The target is the ABC transporter domain of the zinc import ATP-binding protein ZnuC from Rhizobium meliloti.

Target sequence: VSLANAGVRRNGRWLVRGVDFSISRGEIVTLIGPNGSGKSTTAKTAIGVLKPDEGHVERLAGLKVGYVPQKLAVDWTLPLTVERLMTLTGPLKGREIEESLAATGMLHMAKAEVQHLSGGEFQRALLARAIARKPDLLVLDEPVQGVDFSGEIALYELIKQIRNRTGCGILLISHDLHIVMAETDTVVCLNGHVCCRGTPQVVSQSPEYLKLFGRR

Starting minibinder sequence: KKKKKKKKKIKKLKKQLSILFPMLLFDFIIFYQDADEEYYLKALKAFLKNFSDYYKEVIDAAKQ

Backbone model:
Amino acid sequence: VSLANAGVRRNGRWLVRGVDFSISRGEIVTLIGPNGSGKSTTAKTAIGVLKPDEGHVERLAGLKVGYVPQKLAVDWTLPLTVERLMTLTGPLKGREIEESLAATGMLHMAKAEVQHLSGGEFQRALLARAIARKPDLLVLDEPVQGVDFSGEIALYELIKQIRNRTGCGILLISHDLHIVMAETDTVVCLNGHVCCRGTPQVVSQSPEYLKLFGRR
Amino acid sequence: KKKKKKKKKIKKLKKQLSILFPMLLFDFIIFYQDADEEYYLKALKAFLKNFSDYYKEVIDAAKQ
Repeated sequence: VSLANAGVRRNGRWLVRGVDFSISRGEIVTLIGPNGSGKSTTAKTAIGVLKPDEGHVERLAGLKVGYVPQKLAVDWTLPLTVERLMTLTGPLKGREIEESLAATGMLHMAKAEVQHLSGGEFQRALLARAIARKPDLLVLDEPVQGVDFSGEIALYELIKQIRNRTGCGILLISHDLHIVMAETDTVVCLNGHVCCRGTPQVVSQSPEYLKLFGRR
Repeated sequence: KKKKKKKKKIKKLKKQLSILFPMLLFDFIIFYQDADEEYYLKALKAFLKNFSDYYKEVIDAAKQ
């Protein structure tokens, strides 16, 4: 997937503009930026959910995209097992369910009710659901929201393991470069436009990044 | 009292189902958007049937 001069305009206002980046097979690309920087808009444009008003997006023909949304603040009481959640959008073989749950450390939780899962367990269940259908590109929208620090580290390591095992590309949306530094290949910093890009090391030292986040 | 409590439970479940469905639909659309028409329609039919069956199962169980 590649974006060239991509822009999305709504109500006379550019949500993002002049966005250039690409995601190759087996590459982990992380979008970082403050709230309202256009991270989610850029990701949705890249996967074809939003049509750019300016520029263009190229995707491989027949590209299969798995999407893990940002966690919703919903107090679930629905009677819904993990395996049922995985199969509602379409059938999966028992082996596919088992392999994807095992890959995310959730094999023992196939029969568990979603309402009883921790935040970290729920995100692993959604990740298992996304990888079960063998996507070419996996999009993760703030996957560690509501997860403790040790759970965040483990989840990012898991994301890297999934990339290594499946060879899929990964587009990761995160607000915190520090945690993702060891796990991502390329960082794209957004603030309505691409303000910097490069390896985590290059971006973490960039004046543009430091101006937005003020981290040392 | 019992009837009122069941009605409130059903209303809450329907609200949760109306949040869940768009989540699943969004994921479905993204995954199948480049599929050929015949495959897409077959997959869409299966998805809508699965969710409709689940919706009915949840609501019927709450009514007893």

All structures and binding effects described here are computed predictions, not measurements.

## Trial 1: F47Y, F51L, Y54L

With F47Y, F51L and Y54L in place, predicted binding falls sharply. In the starting binder, F47 rests on target L88 and T89, and F51 grazes L88. Binder Y54 lies against target L80, R84 and L88 and hydrogen-bonds to the P79 backbone, which a leucine side chain cannot do. The variant cannot be placed reliably, so the cause remains uncertain.

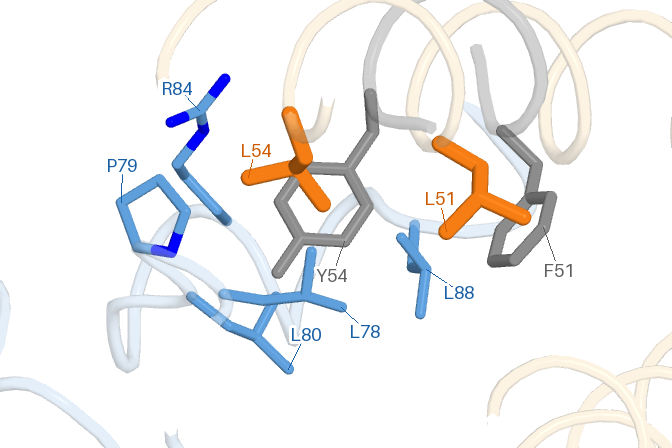
Y54L and F51L near target P79, R84 and L88, with old side chains gray, new ones orange and target residues blue. Only one of the repeated predictions is pictured each time, with dashes for its possible hydrogen bonds; the description keeps to bonds found in a majority of the models.

## Trial 2: L24H, D27H, I30V

L24H, D27H and I30V versus the working design, still the starting sequence: far weaker in the model. Both histidines find hydrogen bonds, but the salt bridge from binder D27 to target R129 disappears. The shorter V30 keeps target I47 and V65 while losing V49 and Y67. The new bonds apparently cannot repay these losses.

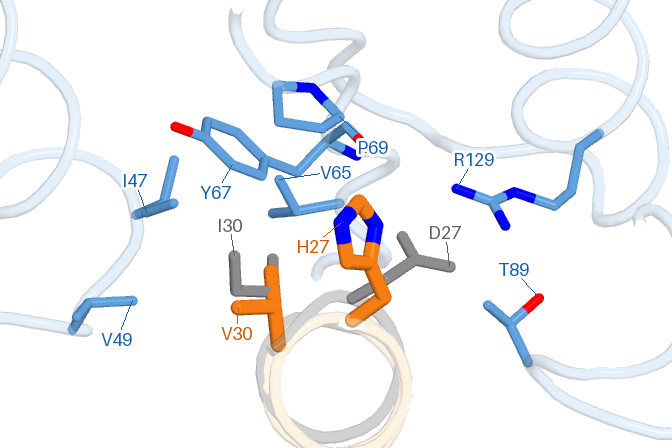
I30V and D27H near target V49, Y67 and R129.

## Trial 3: Q33W, N50W, E57D

Q33W, N50W and E57D, placed in the working design, shift predicted binding very unfavorably. Binder Q33 originally hydrogen-bonds to the target backbone at I47, N50 does so at T87 and L88, and E57 pairs with target R84. No dependable pose emerges, but bulky rings and a shorter acid may suit these polar contacts poorly.

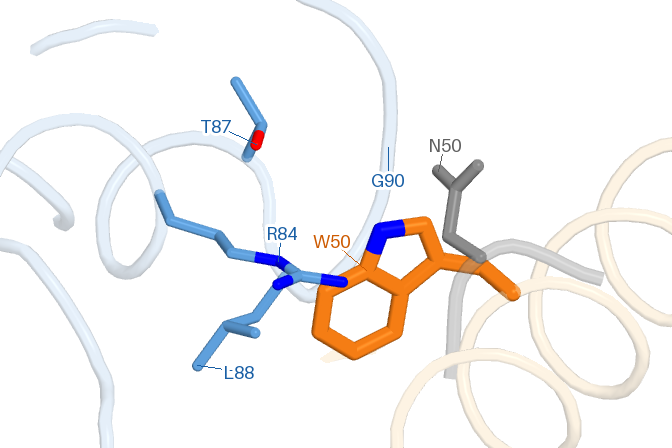
N50W beside target T87 and L88.

## Trial 4: L24Y, F31D

The thing to know about L24Y and F31D is that they greatly weaken the modelled interaction. Binder Y24 gains contacts, including a hydrogen bond to the target L85 backbone. However, D31 gives up the phenylalanine's packing against target K64 and R133 and forms no salt bridge with either. These basic residues may serve better as packing surfaces than as charge partners.

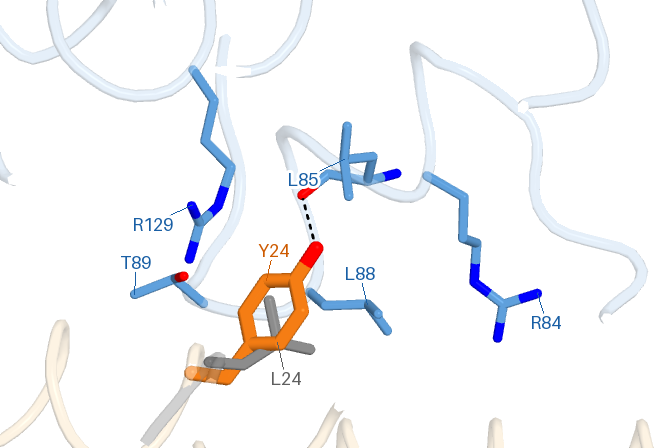
L24Y among target L85, L88, T89 and R129.

## Trial 5: Q33L, Y54W

This trial tries Q33L and Y54W; binding drops steeply, per the model. Binder L33 touches target G48, and W54 covers target L78, L80, R84 and L88, but the hydrogen bonds to the I47 and P79 backbones are gone. Hydrophobic contact alone seems a poor substitute.

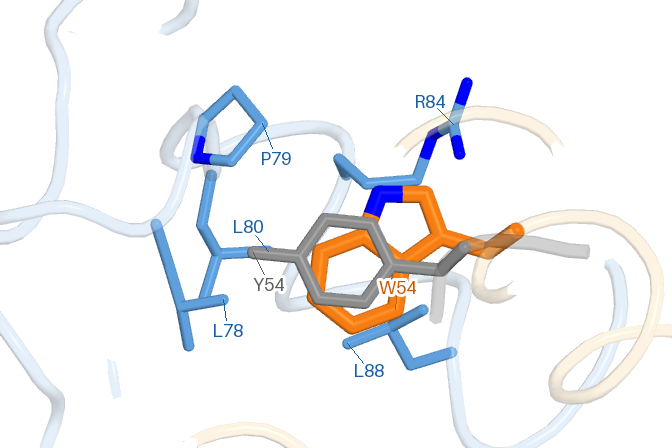
Y54W near target L78, P79 and R84.

## Trial 6: Q16M, F47I

Predicted binding after Q16M and F47I is far worse than that of the working design. Binder Q16 hydrogen-bonds to target T77 and the backbone of T77 and L78, using an amide that methionine lacks. Isoleucine also removes the ring lying on target L88 and T89. Without a trustworthy pose, either edit could be responsible.

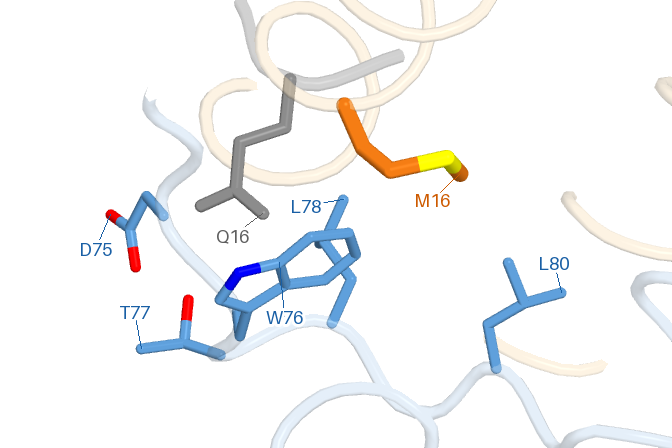
Q16M beside target W76, T77 and L78.

## Trial 7: F31E, N50Y, Y54L

With F31E, N50Y and Y54L in place, computed binding falls a long way. The model finds no convincing arrangement. Plausibly, the edits disturb both the packing on target K64 and R133 and the hydrogen bonds to the target backbone at P79, T87 and L88.

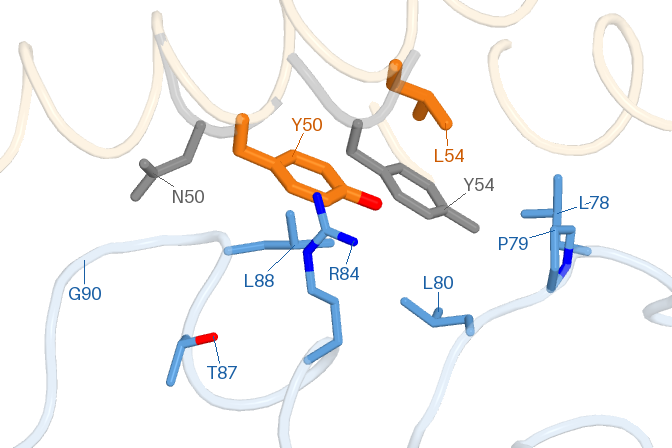
Y54L and N50Y laid onto the earlier pose, near target P79, T87 and L88.

## Trial 8: D34A, Y54I

D34A and Y54I versus the working design: much weaker, by prediction. Alanine cannot keep binder D34's salt bridge with target R59, and isoleucine lacks the tyrosine's reach and hydroxyl. This reasoning rests on the old contacts, since the variant's placement is uncertain.

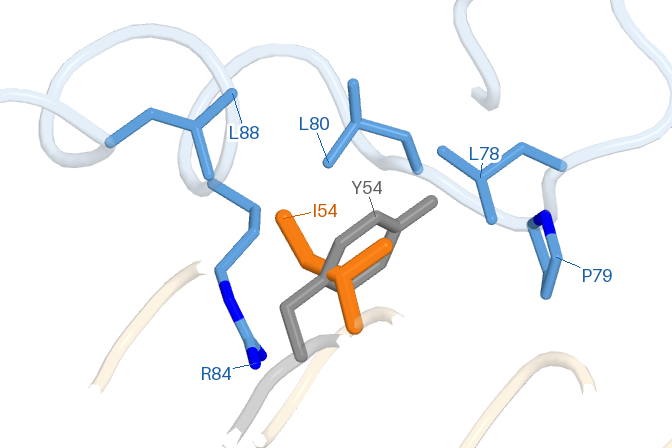
Y54I near target P79, L80 and R84.

## Trial 9: K9R, D34F

K9R and D34F, placed in the working design, shift predicted binding favorably. Binder position 9 has no lasting target contact before or after. F34, in the binder's loop, trades the salt bridge for packing against target R59, G62 and L63. An aromatic ring can lie along an arginine, making D34F the likelier contributor, though it is not tested alone. Both edits carry forward.

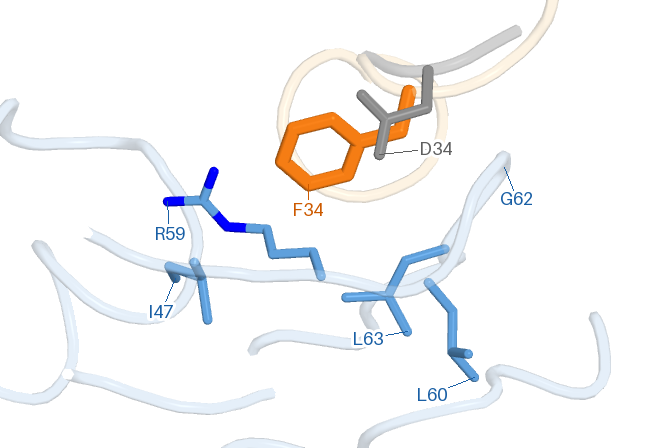
D34F beside target R59, G62 and L63.

## Trial 10: S18G, F26L, F31L

The thing to know about S18G, F26L and F31L is that they weaken the predicted interaction. Binder L26 keeps target V49 but loses Y67, while L31 keeps target R133 but loses K64 and P135. Leucine seems too small to replace these rings. Binder G18 makes no steady contact, though glycine could loosen the first helix.

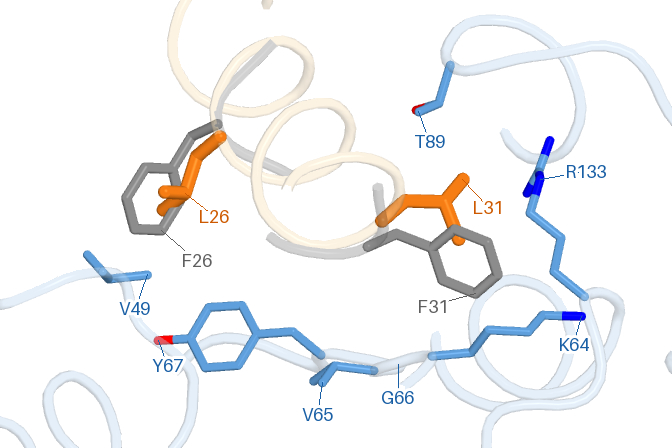
F31L and F26L near target V49, K64, Y67 and R133.

## Trial 11: I30A, A43K, A46I

This trial tries I30A, A43K and A46I; binding rises, per the model. Binder A30 gives up target I47, V49 and Y67 but keeps V65 and adds a backbone-to-backbone hydrogen bond with it, while binder F26 now reaches I47. On the binder's second helix, K43 has no steady contact and I46 only brushes target G90 and P91. The contacts do not settle which edit helps. All three join the working design.

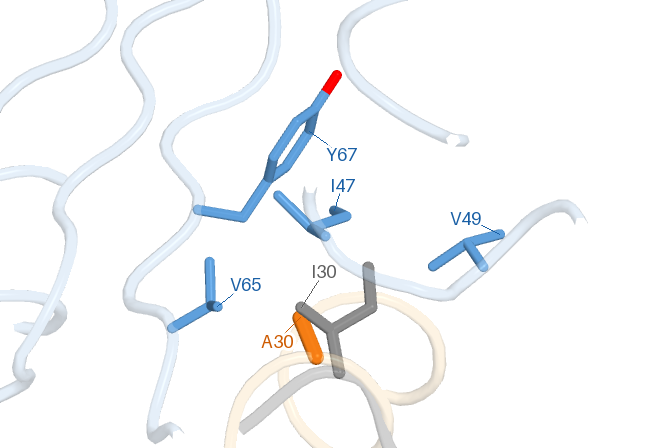
I30A among target I47, V49, V65 and Y67.

## Trial 12: M23N, L24S, Q33L

Modelled binding after M23N, L24S and Q33L is far worse than that of the working design. Binder M23 had rested on target P69, and L24 on target L88 and T89. Small polar replacements probably undo that packing, while leucine removes the amide of binder Q33. No reliable pose is available to confirm this.

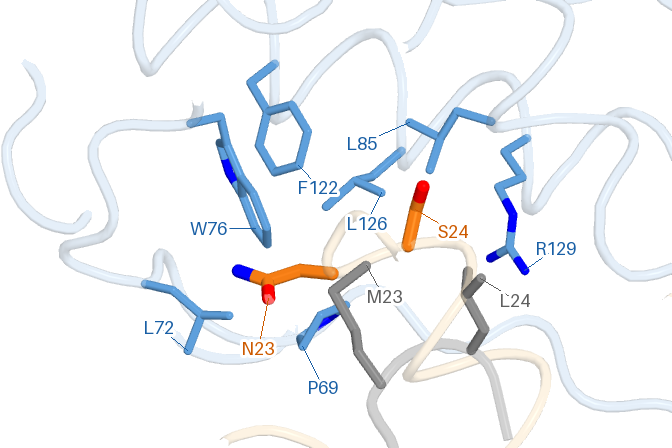
L24S and M23N laid onto the earlier pose, near target P69, L72 and L85.

## Trial 13: L13V, Y54I

With L13V and Y54I in place, predicted binding falls. Binder V13 still meets target L78. I54 retains target R84 and L88 but loses L80 and the P79 hydrogen bond, and binder Q16 loses its bonds to target T77. The grip on this target loop appears to loosen.

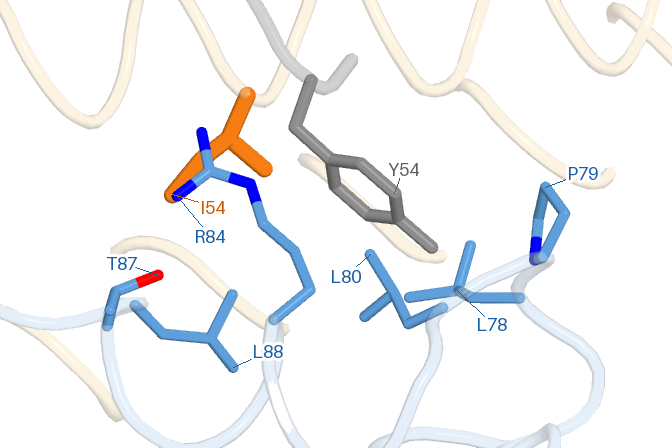
Y54I near target P79, R84 and L88.

## Trial 14: A30H, Y54G

A30H and Y54G versus the working design: far weaker, as computed. Binder H30 touches target I47 and V49 but forfeits the V65 backbone bond, while G54 scarcely reaches target R84 and L88. Binder L13 and Q16 also lose contacts, suggesting that the disruption spreads.

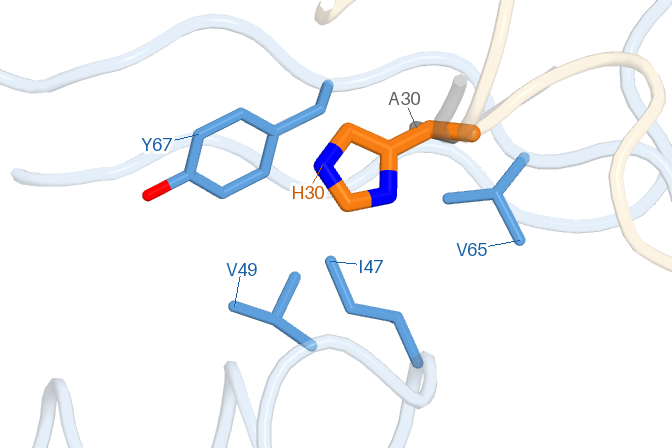
A30H near target I47, V49 and V65.

## Trial 15: Q16Y, Y54Q

Q16Y and Y54Q, placed in the working design, shift expected binding very unfavorably. Both original residues hydrogen-bond to the target loop spanning T77 to P79. Their replacements are also capable of hydrogen bonding, yet no credible pose results, so side-chain length and shape probably matter too.

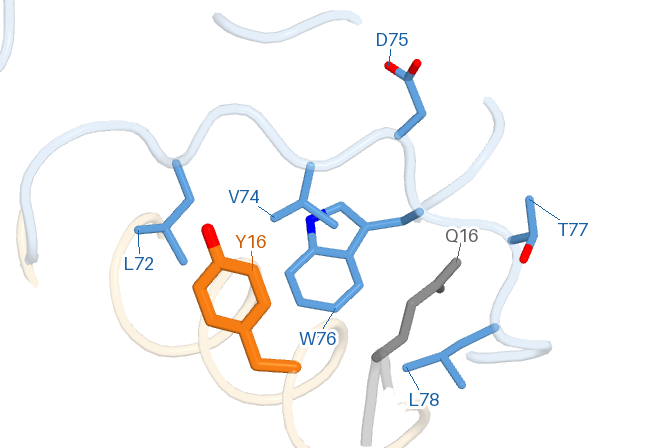
Q16Y laid onto the earlier pose, beside target W76, T77 and L78.

## Trial 16: K1G, A30I

The thing to know about K1G and A30I is that they leave the predicted interaction about the same. Binder position 1 has no steady target contact. Restoring I30 recovers packing on target I47 and Y67 but loses the V65 backbone bond, perhaps an even trade. This cautions against crediting alanine alone for trial 11. Neither edit is kept.

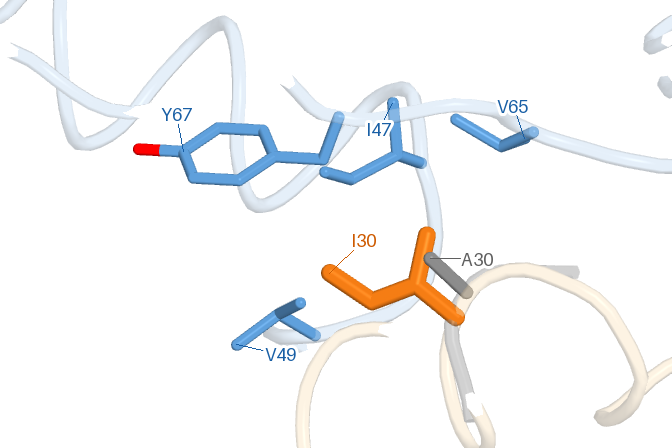
A30I among target I47, V65 and Y67.

## What the target wants

The best design carries K9R, I30A, D34F, A43K and A46I, and is predicted to bind far better than the start, with a confidently modelled interface.

Final sequence: KKKKKKKKRIKKLKKQLSILFPMLLFDFIAFYQFADEEYYLKKLKIFLKNFSDYYKEVIDAAKQ

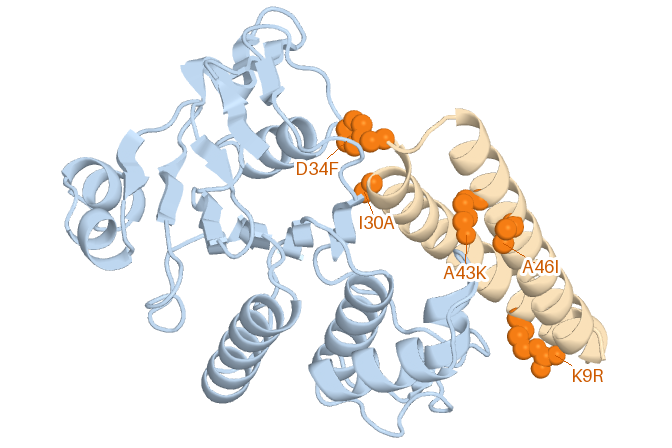
The final complex, with the target pale blue, the binder pale orange and side chains changed from the start as orange spheres.

Because edits always come in groups, preferences at single positions are inferences. The predictions favor keeping the binder's hydrogen bonds to the target backbone: amides at Q16, Q33 and N50, and tyrosine at 54, where every replacement belongs to a losing variant. They also favor keeping the binder acids D27 and E57 opposite target R129 and R84.

For packing, the predictions favor hydrophobic binder residues at 13, 17, 19 and 20 along target V74 to L78, together with binder M23, L24 and phenylalanines at 26, 31, 34 and 47. Binder position 30 appears to accept alanine or isoleucine. The changes to avoid are shrinking the aromatic anchors, making packing positions polar, and replacing the amides with hydrophobic or bulky groups. A basic target residue need not call for an acid: beside target R59, K64 and R133, the predictions favor phenylalanine.